Biochemist: Which surface does the binder cover on this transglycosylase SLT domain-containing protein from Hydrogenovibrio marinus?

The target sequence is MGALIEKCTPPSHWKVMKRLVQVESGGNPLAINVNAPGVQFPKPKNKYQAKQLLRELLSRGYSVDIGLAQINSQHFKQGRDFASRGFKAEDALDPCINLKMGALLISEAYRRHNDNLVAALSVYNTGNPEKGLENGYVEKYIPKK

The starting minibinder, 76 residues long, is MTEEEFFRNVLDAAKAAFKGVTEEEARAFWRENRGFLDKMLRKENEAPEGDKLEAMLTILQKAVVKFGAWRRRKRQ

A model of the two together, with the target as the first chain:
């Protein structure tokens, strides 16, 4: 996992991305999580199964977090950031593409929030610069001991 | 990065790591630890552009450790 992060992301992001991947997916490039309660599905064992599951969940209108960095499917809706760049949600199942998307989202949040890394991580998790501090997400990056 | 931007990073990191951290307390930490914090800000600003985000995470981790130790001494 570390070698892939170093291949696919800029050196400025290596430490953050190594931790973020562990926090978000445990290093599973086929991780799929539905942002709705009570949705059950078998875990995909390969990329083909992951693509099939992803297509089914999206066709039902679910919001889904995808891959190593848990890229949210909303980024692929028409007029949204990754759709505007020509990406489809299933592209986020590619480990290298997924890592690049995660690094870009952190960079954009960092710049938008006055070069505040803590705010950027909070936004990555919740869309809000404060809620990720309150819910314990940012703490996972800042060991106090 | 400006001193105010760095202050906000450190304040927010301390809030993530500890309960009840206020801006007033962070300002007191800053006044009593200016030499350390000025050094950390200089290290961030001197870091190559390709290393700035990685340097910031490391610096925030160090600052939060120092904040925790400082806070414990002040509360004795």
């Amino acid at each position: 996992m570390g070698a892939l992060i170093e291949k696919c992301t800029p050196p400025s992001h290596w430490k953050v991305m190594k931790r973020l991947v562990q926090v978000e997916s445990g290093g599973n490039p086929l991780a799929i999580n539905v942002n709705a309660p009570g949705v059950q599905f078998p875990k995909p064992k390969n990329k083909y199964q992951a693509k099939q599951l992803l297509r089914e969940l999206l066709s039902r209108g679910y919001s889904v977090d995808i891959g190593l960095a848990q890229i949210n499917s909303q980024h692929f809706k028409q007029g949204r950031d990754f759709a505007s760049r020509g990406f489809k949600a299933e592209d986020a199942l590619d480990p290298c593409i997924n890592l690049k998307m995660g690094a870009l989202l952190i960079s954009e949040a960092y710049r938008r929030h006055n070069d505040n890394l803590v705010a950027a991580l909070s936004v990555y998790n919740t869309g809000n610069p404060e809620k990720g501090l309150e819910n314990g997400y940012v703490e996972k990056y800042i060991p106090k001991k | 990065m400006t001193e105010e931007e760095f202050f906000r990073n450190v304040l927010d990191a301390a809030k993530a790591a500890f309960k009840g951290v206020t801006e007033e307390e962070a300002r007191a930490f800053w006044r009593e630890n200016r030499g350390f914090l000025d050094k950390m800000l200089r290290k961030e600003n001197e870091a190559p552009e390709g290393d700035k985000l990685e340097a910031m995470l490391t610096i925030l981790q160090k600052a939060v450790v120092k904040f925790g130790a400082w806070r414990r001494r002040k509360r004795q």

Structural biologist: It covers several helices and their neighbouring loops. Binder helix 1 lies along target D115 to V118 and reaches V138, while helix 3 runs from target S12 and K15 past L117 to I142 and P143. All structures and outcomes here are computed, so a prediction rather than an assay decides each comparison with the incumbent, the best design so far.

Biochemist: What does the first step, Q to A at position 61, do?

Structural biologist: Predicted binding is much weaker. Q61, on helix 3, hydrogen-bonds to the backbone of target Y141 and rests against P143. Alanine is too short and nonpolar to make that bond, which may explain why the variant finds no reliable pose.

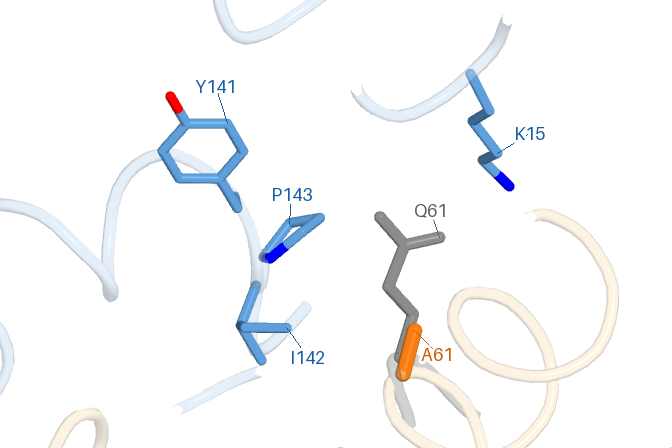
Q to A at position 61, overlaid on the incumbent's pose near target Y141 and P143, with the old side chain gray, the new one orange and target residues blue. In every panel, a dashed line is a polar contact in that particular model; the text follows the consensus of the predictions, so the two can differ.

Biochemist: Next come L to V at position 53, M to V at position 56 and L to M at position 57.

Structural biologist: The modelled interface deteriorates. On helix 3, V53 keeps target Y110 but loses H13 and L117, V56 still meets L117, and M57 trades V16 for Y141. Binder L60 also leaves L117. The shorter valines may underfill this hydrophobic patch.

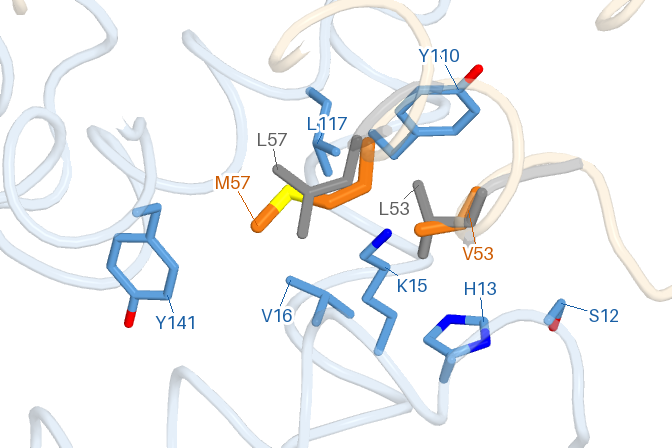
L to V at position 53 and L to M at position 57, near target V16, Y110 and L117.

Biochemist: And R to V at position 8, with E to S at position 44?

Structural biologist: Predicted binding weakens, and the pose becomes uncertain. R8 on helix 1 only grazes target N116, as E44 on helix 2 does Y110, so the contacts explain little.

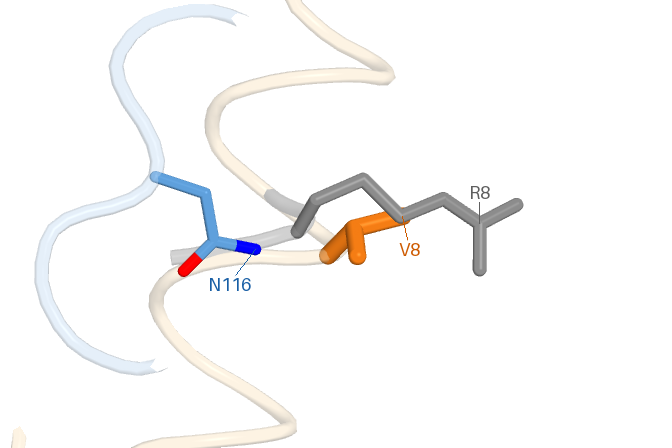
R to V at position 8, beside target N116.

Biochemist: What about E to D at position 5 and E to Q at position 54?

Structural biologist: This pair gives weaker predicted binding and no dependable pose. E5 hardly reaches target N114, whereas E54 shares a backbone hydrogen bond with target S12 and lies against K15. Losing a negative charge beside that lysine could matter.

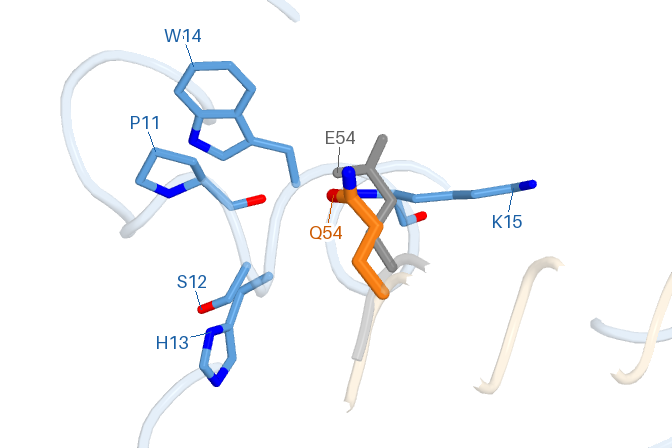
E to Q at position 54, near target S12 and K15.

Biochemist: Take R to N at position 8, E to R at position 49 and L to I at position 57.

Structural biologist: The modelled interface deteriorates, leaving the placement unresolved. Binder R8 and E49 have little or no target contact, but L57 nestles against target K15, V16 and L117. Isoleucine branches closer to the backbone and may fit poorly, though it isn't tested alone.

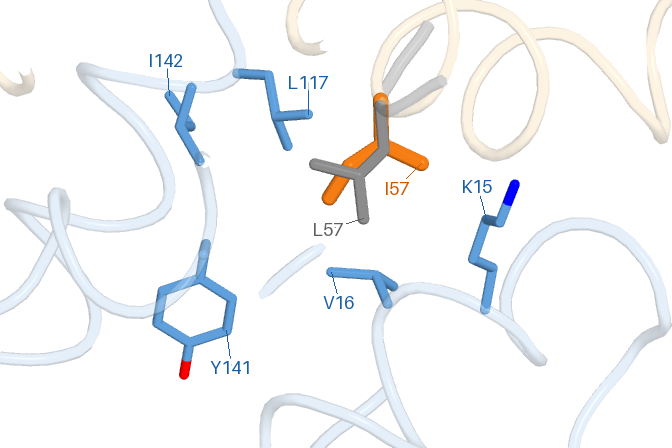
L to I at position 57, near target K15, V16 and L117.

Biochemist: How do A to W at position 13 and Q to F at position 61 fare?

Structural biologist: Predicted binding is far weaker, with no trustworthy pose. Binder A13 skims target V118 and I142, where tryptophan could crowd the interface. Phenylalanine, like alanine earlier, cannot make Q61's hydrogen bond to target Y141.

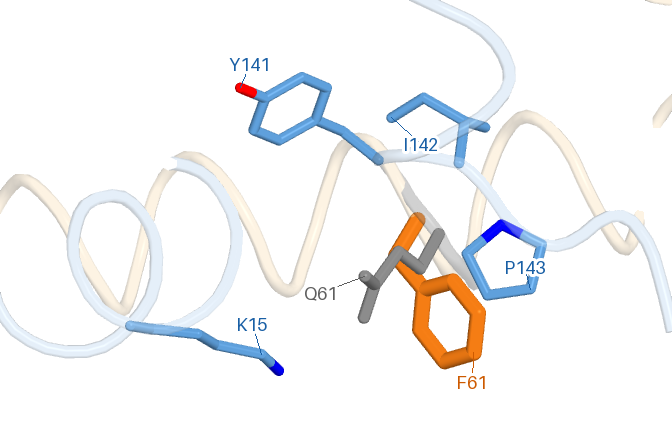
Q to F at position 61, overlaid on the incumbent's pose near target Y141 and P143.

Biochemist: Then A to E at position 28, with V to I at position 64?

Structural biologist: The modelled interface improves, and this becomes the incumbent. Position 28, on helix 2, has no stable target contact before or after. I64 meets target I142 as valine did, while binder L53 and L60 lose L117. The contacts don't account for the gain.

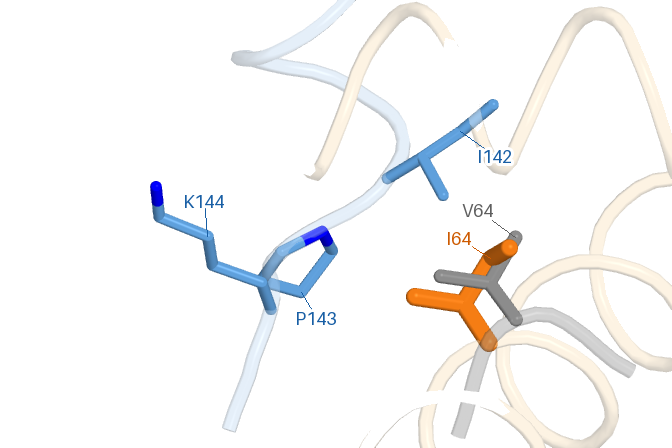
V to I at position 64, beside target I142.

Biochemist: What follows from N to F at position 9, A to S at position 17 and R to E at position 72?

Structural biologist: Much weaker predicted binding, and no settled pose. Binder N9 hydrogen-bonds to the backbone of target D115 and L117, which a phenyl ring cannot do. That is a plausible cause, but A17, whose backbone bonds to target K144, and R72, which brushes K145, change too.

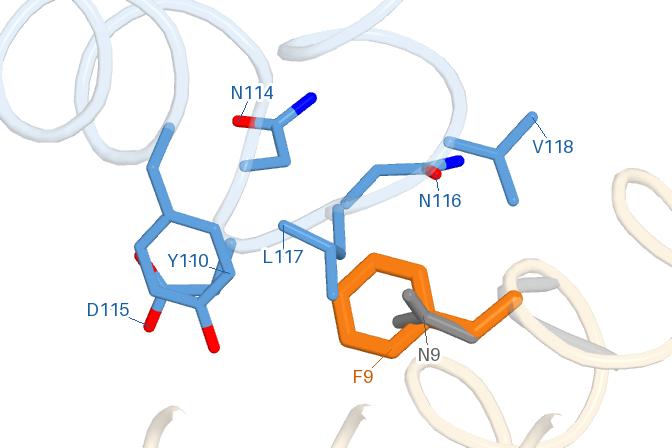
N to F at position 9, overlaid on the incumbent's pose near target D115, N116 and L117.

Biochemist: Now W to Y at position 30, Q to D at position 61 and I to V at position 64.

Structural biologist: Predicted binding is much stronger, making this the incumbent. D61 gives up the bond to target Y141 for salt bridges with K15 and R19, and keeps P143. Y30, like the tryptophan, has no lasting target contact, and the restored V64 only grazes I142.

Elsewhere, binder E44 gains a hydrogen bond to target Y110, and L53 exchanges H13 for I106 and L117, while the backbone bonds from binder A17 and G50 disappear. Charge pairing is an attractive explanation, but no variant isolates it.

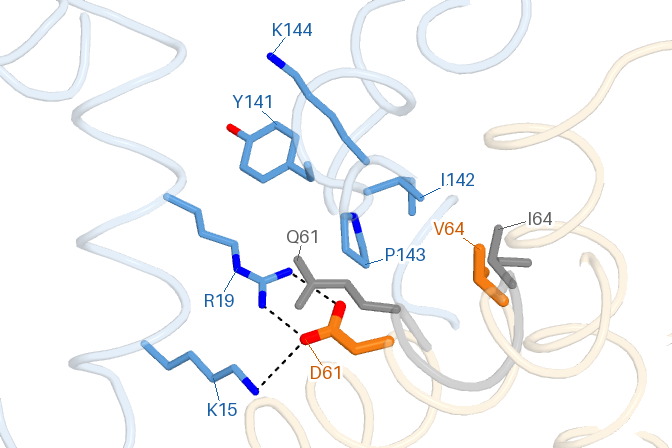
Q to D at position 61 and I to V at position 64, near target K15, R19, I142 and P143.

Biochemist: What about N to E at position 9, alone?

Structural biologist: The modelled interface deteriorates sharply, and no clear pose emerges. Asparagine's amide can both donate and accept hydrogen bonds at the backbone of target D115 and L117. Glutamate is longer, cannot donate and brings negative charge near D115. Taken with the phenylalanine variant, this suggests the site needs a compact amide.

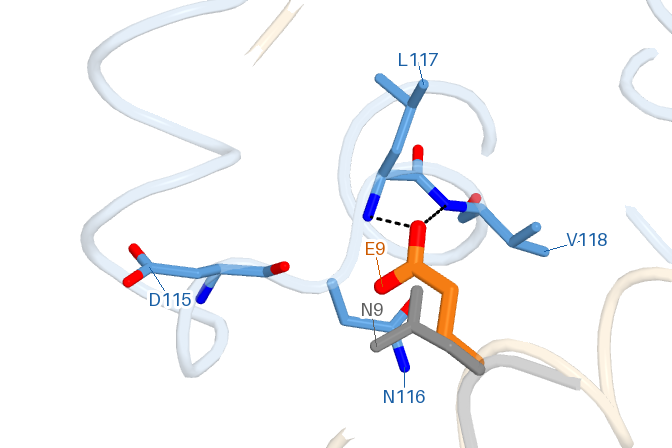
N to E at position 9, near target D115, N116 and L117.

Biochemist: And G to R at position 68?

Structural biologist: Here predicted binding is stronger, and the substitution joins the incumbent. Glycine makes no regular contact, whereas arginine lies against target K145, and binder A17 picks up I142. Both R68 and K145 are positive, so the benefit probably comes from packing along their long side chains, or from steadying helix 3 by replacing a flexible glycine.

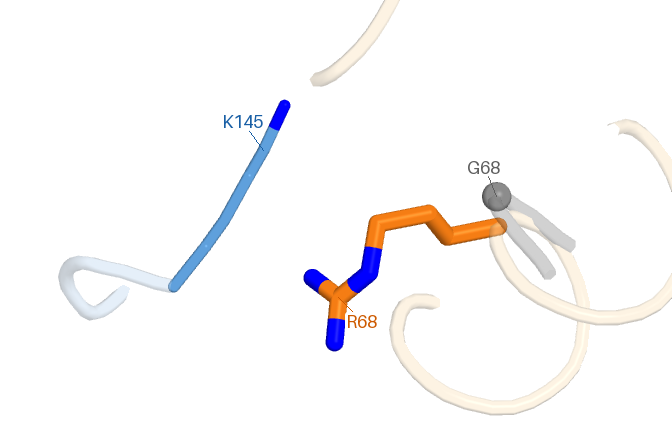
G to R at position 68, beside target K145.

Biochemist: How about A to R at position 16 and D to N at position 61?

Structural biologist: Predicted binding becomes far weaker, without a credible pose. Binder A16 sits against target V138, where arginine may be too bulky. Asparagine keeps the shape of D61 but removes the charge that pairs with target R19. Either could be responsible.

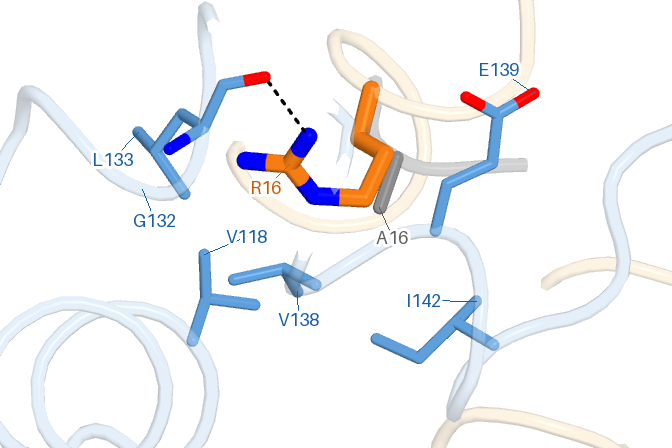
A to R at position 16, near target L133, V138 and E139.

Biochemist: Next, G to D at position 50 and L to S at position 53.

Structural biologist: The modelled interface deteriorates badly, and the binder's position is uncertain. G50 just brushes target S12 and H13, but L53 fills a hydrophobic patch formed by target V16, I106, Y110 and L117. A small, polar serine would probably leave it unfilled.

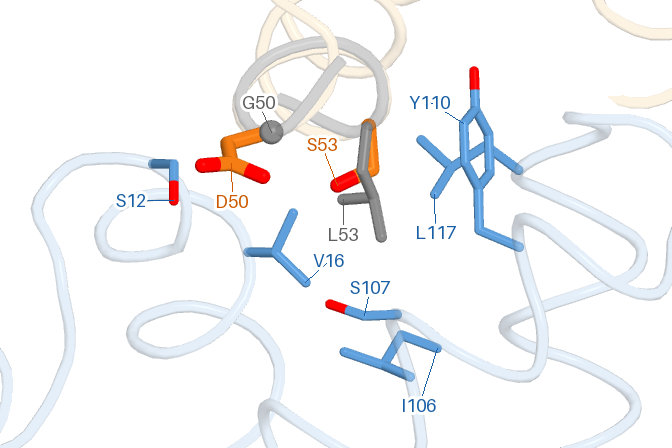
G to D at position 50 and L to S at position 53, near target S12, V16, I106, Y110 and L117.

Biochemist: What of D to E at position 12, K to Y at position 15 and A to L at position 16?

Structural biologist: Together they make predicted binding much weaker, with no firm pose. On helix 1, D12 hydrogen-bonds to target N116, binder K15 leans on target L133, and A16 meets V138. Each replacement is larger, so crowding is plausible.

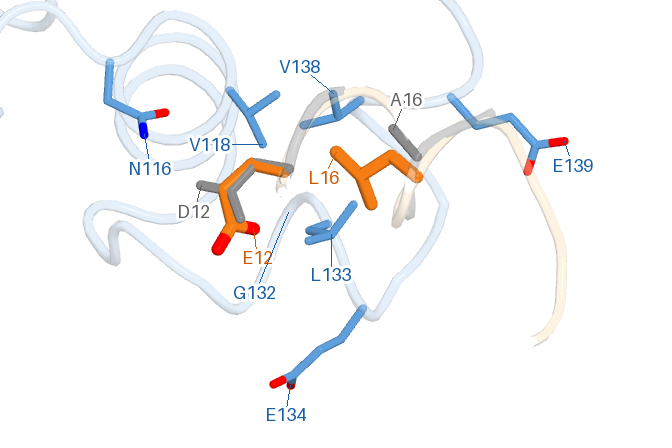
D to E at position 12 and A to L at position 16, overlaid on the incumbent's pose near target N116, L133 and V138.

Biochemist: Consider L to M at position 53, L to F at position 57 and R to W at position 68.

Structural biologist: The modelled interface deteriorates greatly. M53 trades target L117 for S107, F57 keeps the leucine's partners, and W68 loses K145. Binder E54 also loses a hydrogen bond to the backbone of target W14. Hydrophobicity alone seems insufficient, though the blame can't be divided.

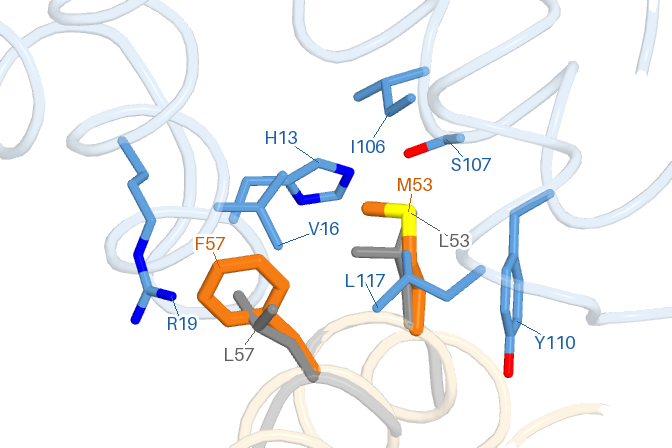
L to M at position 53 and L to F at position 57, near target V16, S107, Y110 and L117.

Biochemist: And F to M at position 18, with M to H at position 56?

Structural biologist: Far weaker predicted binding results. Loop position 18 has no persistent target contact either way. H56 still touches target Y110 and L117, but its polar ring may suit them less than methionine. Despite new contacts elsewhere, binder N9 loses its bond to target D115, and L53 loses I106.

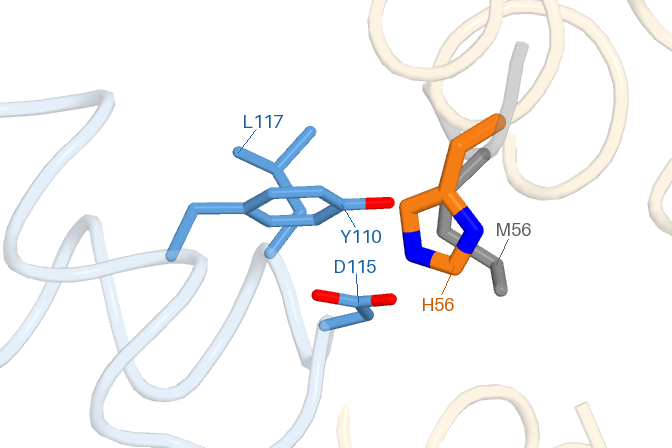
M to H at position 56, near target Y110 and L117.

Biochemist: What happens with A to F at position 13 and M to E at position 56?

Structural biologist: Predicted binding is much weaker. F13 now packs against target V118 and I142, and E56 retains Y110 and L117, but placing a charge against those side chains is probably costly. Binder N9 also swaps its bond to target L117 for one to N116, and L53 slips off I106.

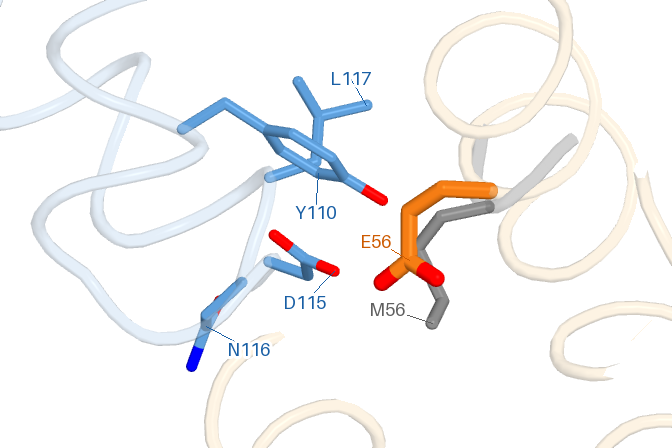
M to E at position 56, near target Y110 and L117.

Biochemist: Then E to N at position 54 and T to D at position 58?

Structural biologist: The modelled interface deteriorates severely. D58 turns threonine's hydrogen bond with target K15 into a salt bridge, but N54 loses glutamate's bonds to the backbone of target W14, K15 and V16. As glutamine here also features in a setback, I infer that the carboxylate matters.

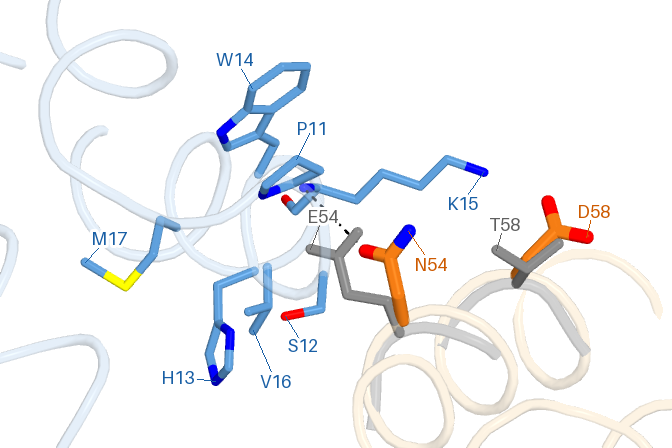
E to N at position 54 and T to D at position 58, near target W14, K15 and V16.

Biochemist: How about D to T at position 12 and G to L at position 50?

Structural biologist: Predicted binding is far weaker. T12 touches target V118 and L133 but lacks aspartate's hydrogen bond to N116, while L50 makes a backbone bond to target S12. Binder N9 exchanges its bond to target D115 for bonds to N116 and V118. Disturbing that polar network may outweigh the additions.

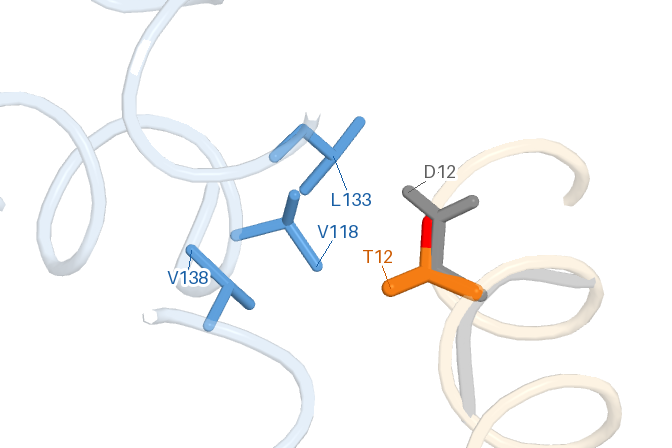
D to T at position 12, with the incumbent overlaid on the new pose, near target V118 and L133.

Biochemist: Which design comes out best overall?

Structural biologist: The incumbent from step 11: MTEEEFFRNVLDAAKAAFKGVTEEEAREFYRENRGFLDKMLRKENEAPEGDKLEAMLTILDKAVVKFRAWRRRKRQ

It carries A to E at position 28, W to Y at position 30, Q to D at position 61 and G to R at position 68. Its interface is modelled with confidence, and predicted binding is much stronger than at the start.

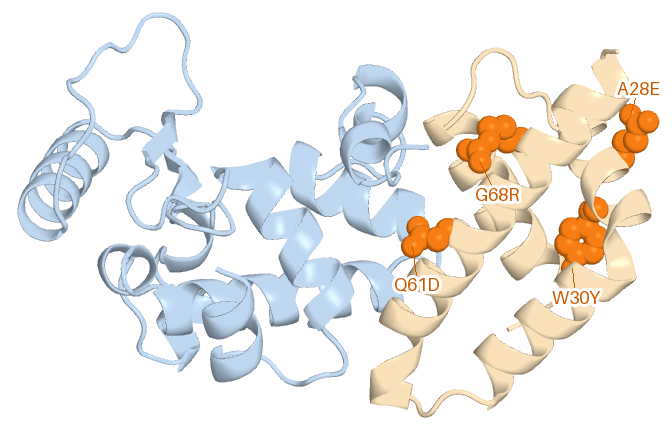
The final complex, with the target pale blue, the binder pale orange and side chains that differ from the start as orange spheres.

Biochemist: So what does this target want from a binder?

Structural biologist: The predictions favor a hydrophobic centre on helix 3, with binder L53, M56, L57 and L60 covering target V16, I106, Y110 and L117. Beside it they favor acidic side chains: E54 for the target backbone from W14 to V16, and D61 for R19. R68 extends the interface to target K145. On helix 1, they favor N9 and D12 hydrogen-bonding to the target's D115 to L117 stretch, and small alanines at positions 13 and 16.

They argue against replacing N9, neutralizing E54 or D61, reshaping the central leucines, putting polar groups at 53 or 56, and adding bulk to helix 1's contact face. Only the single substitutions at 9, 61 and 68 isolate an effect, so the other preferences are inferred from combined changes.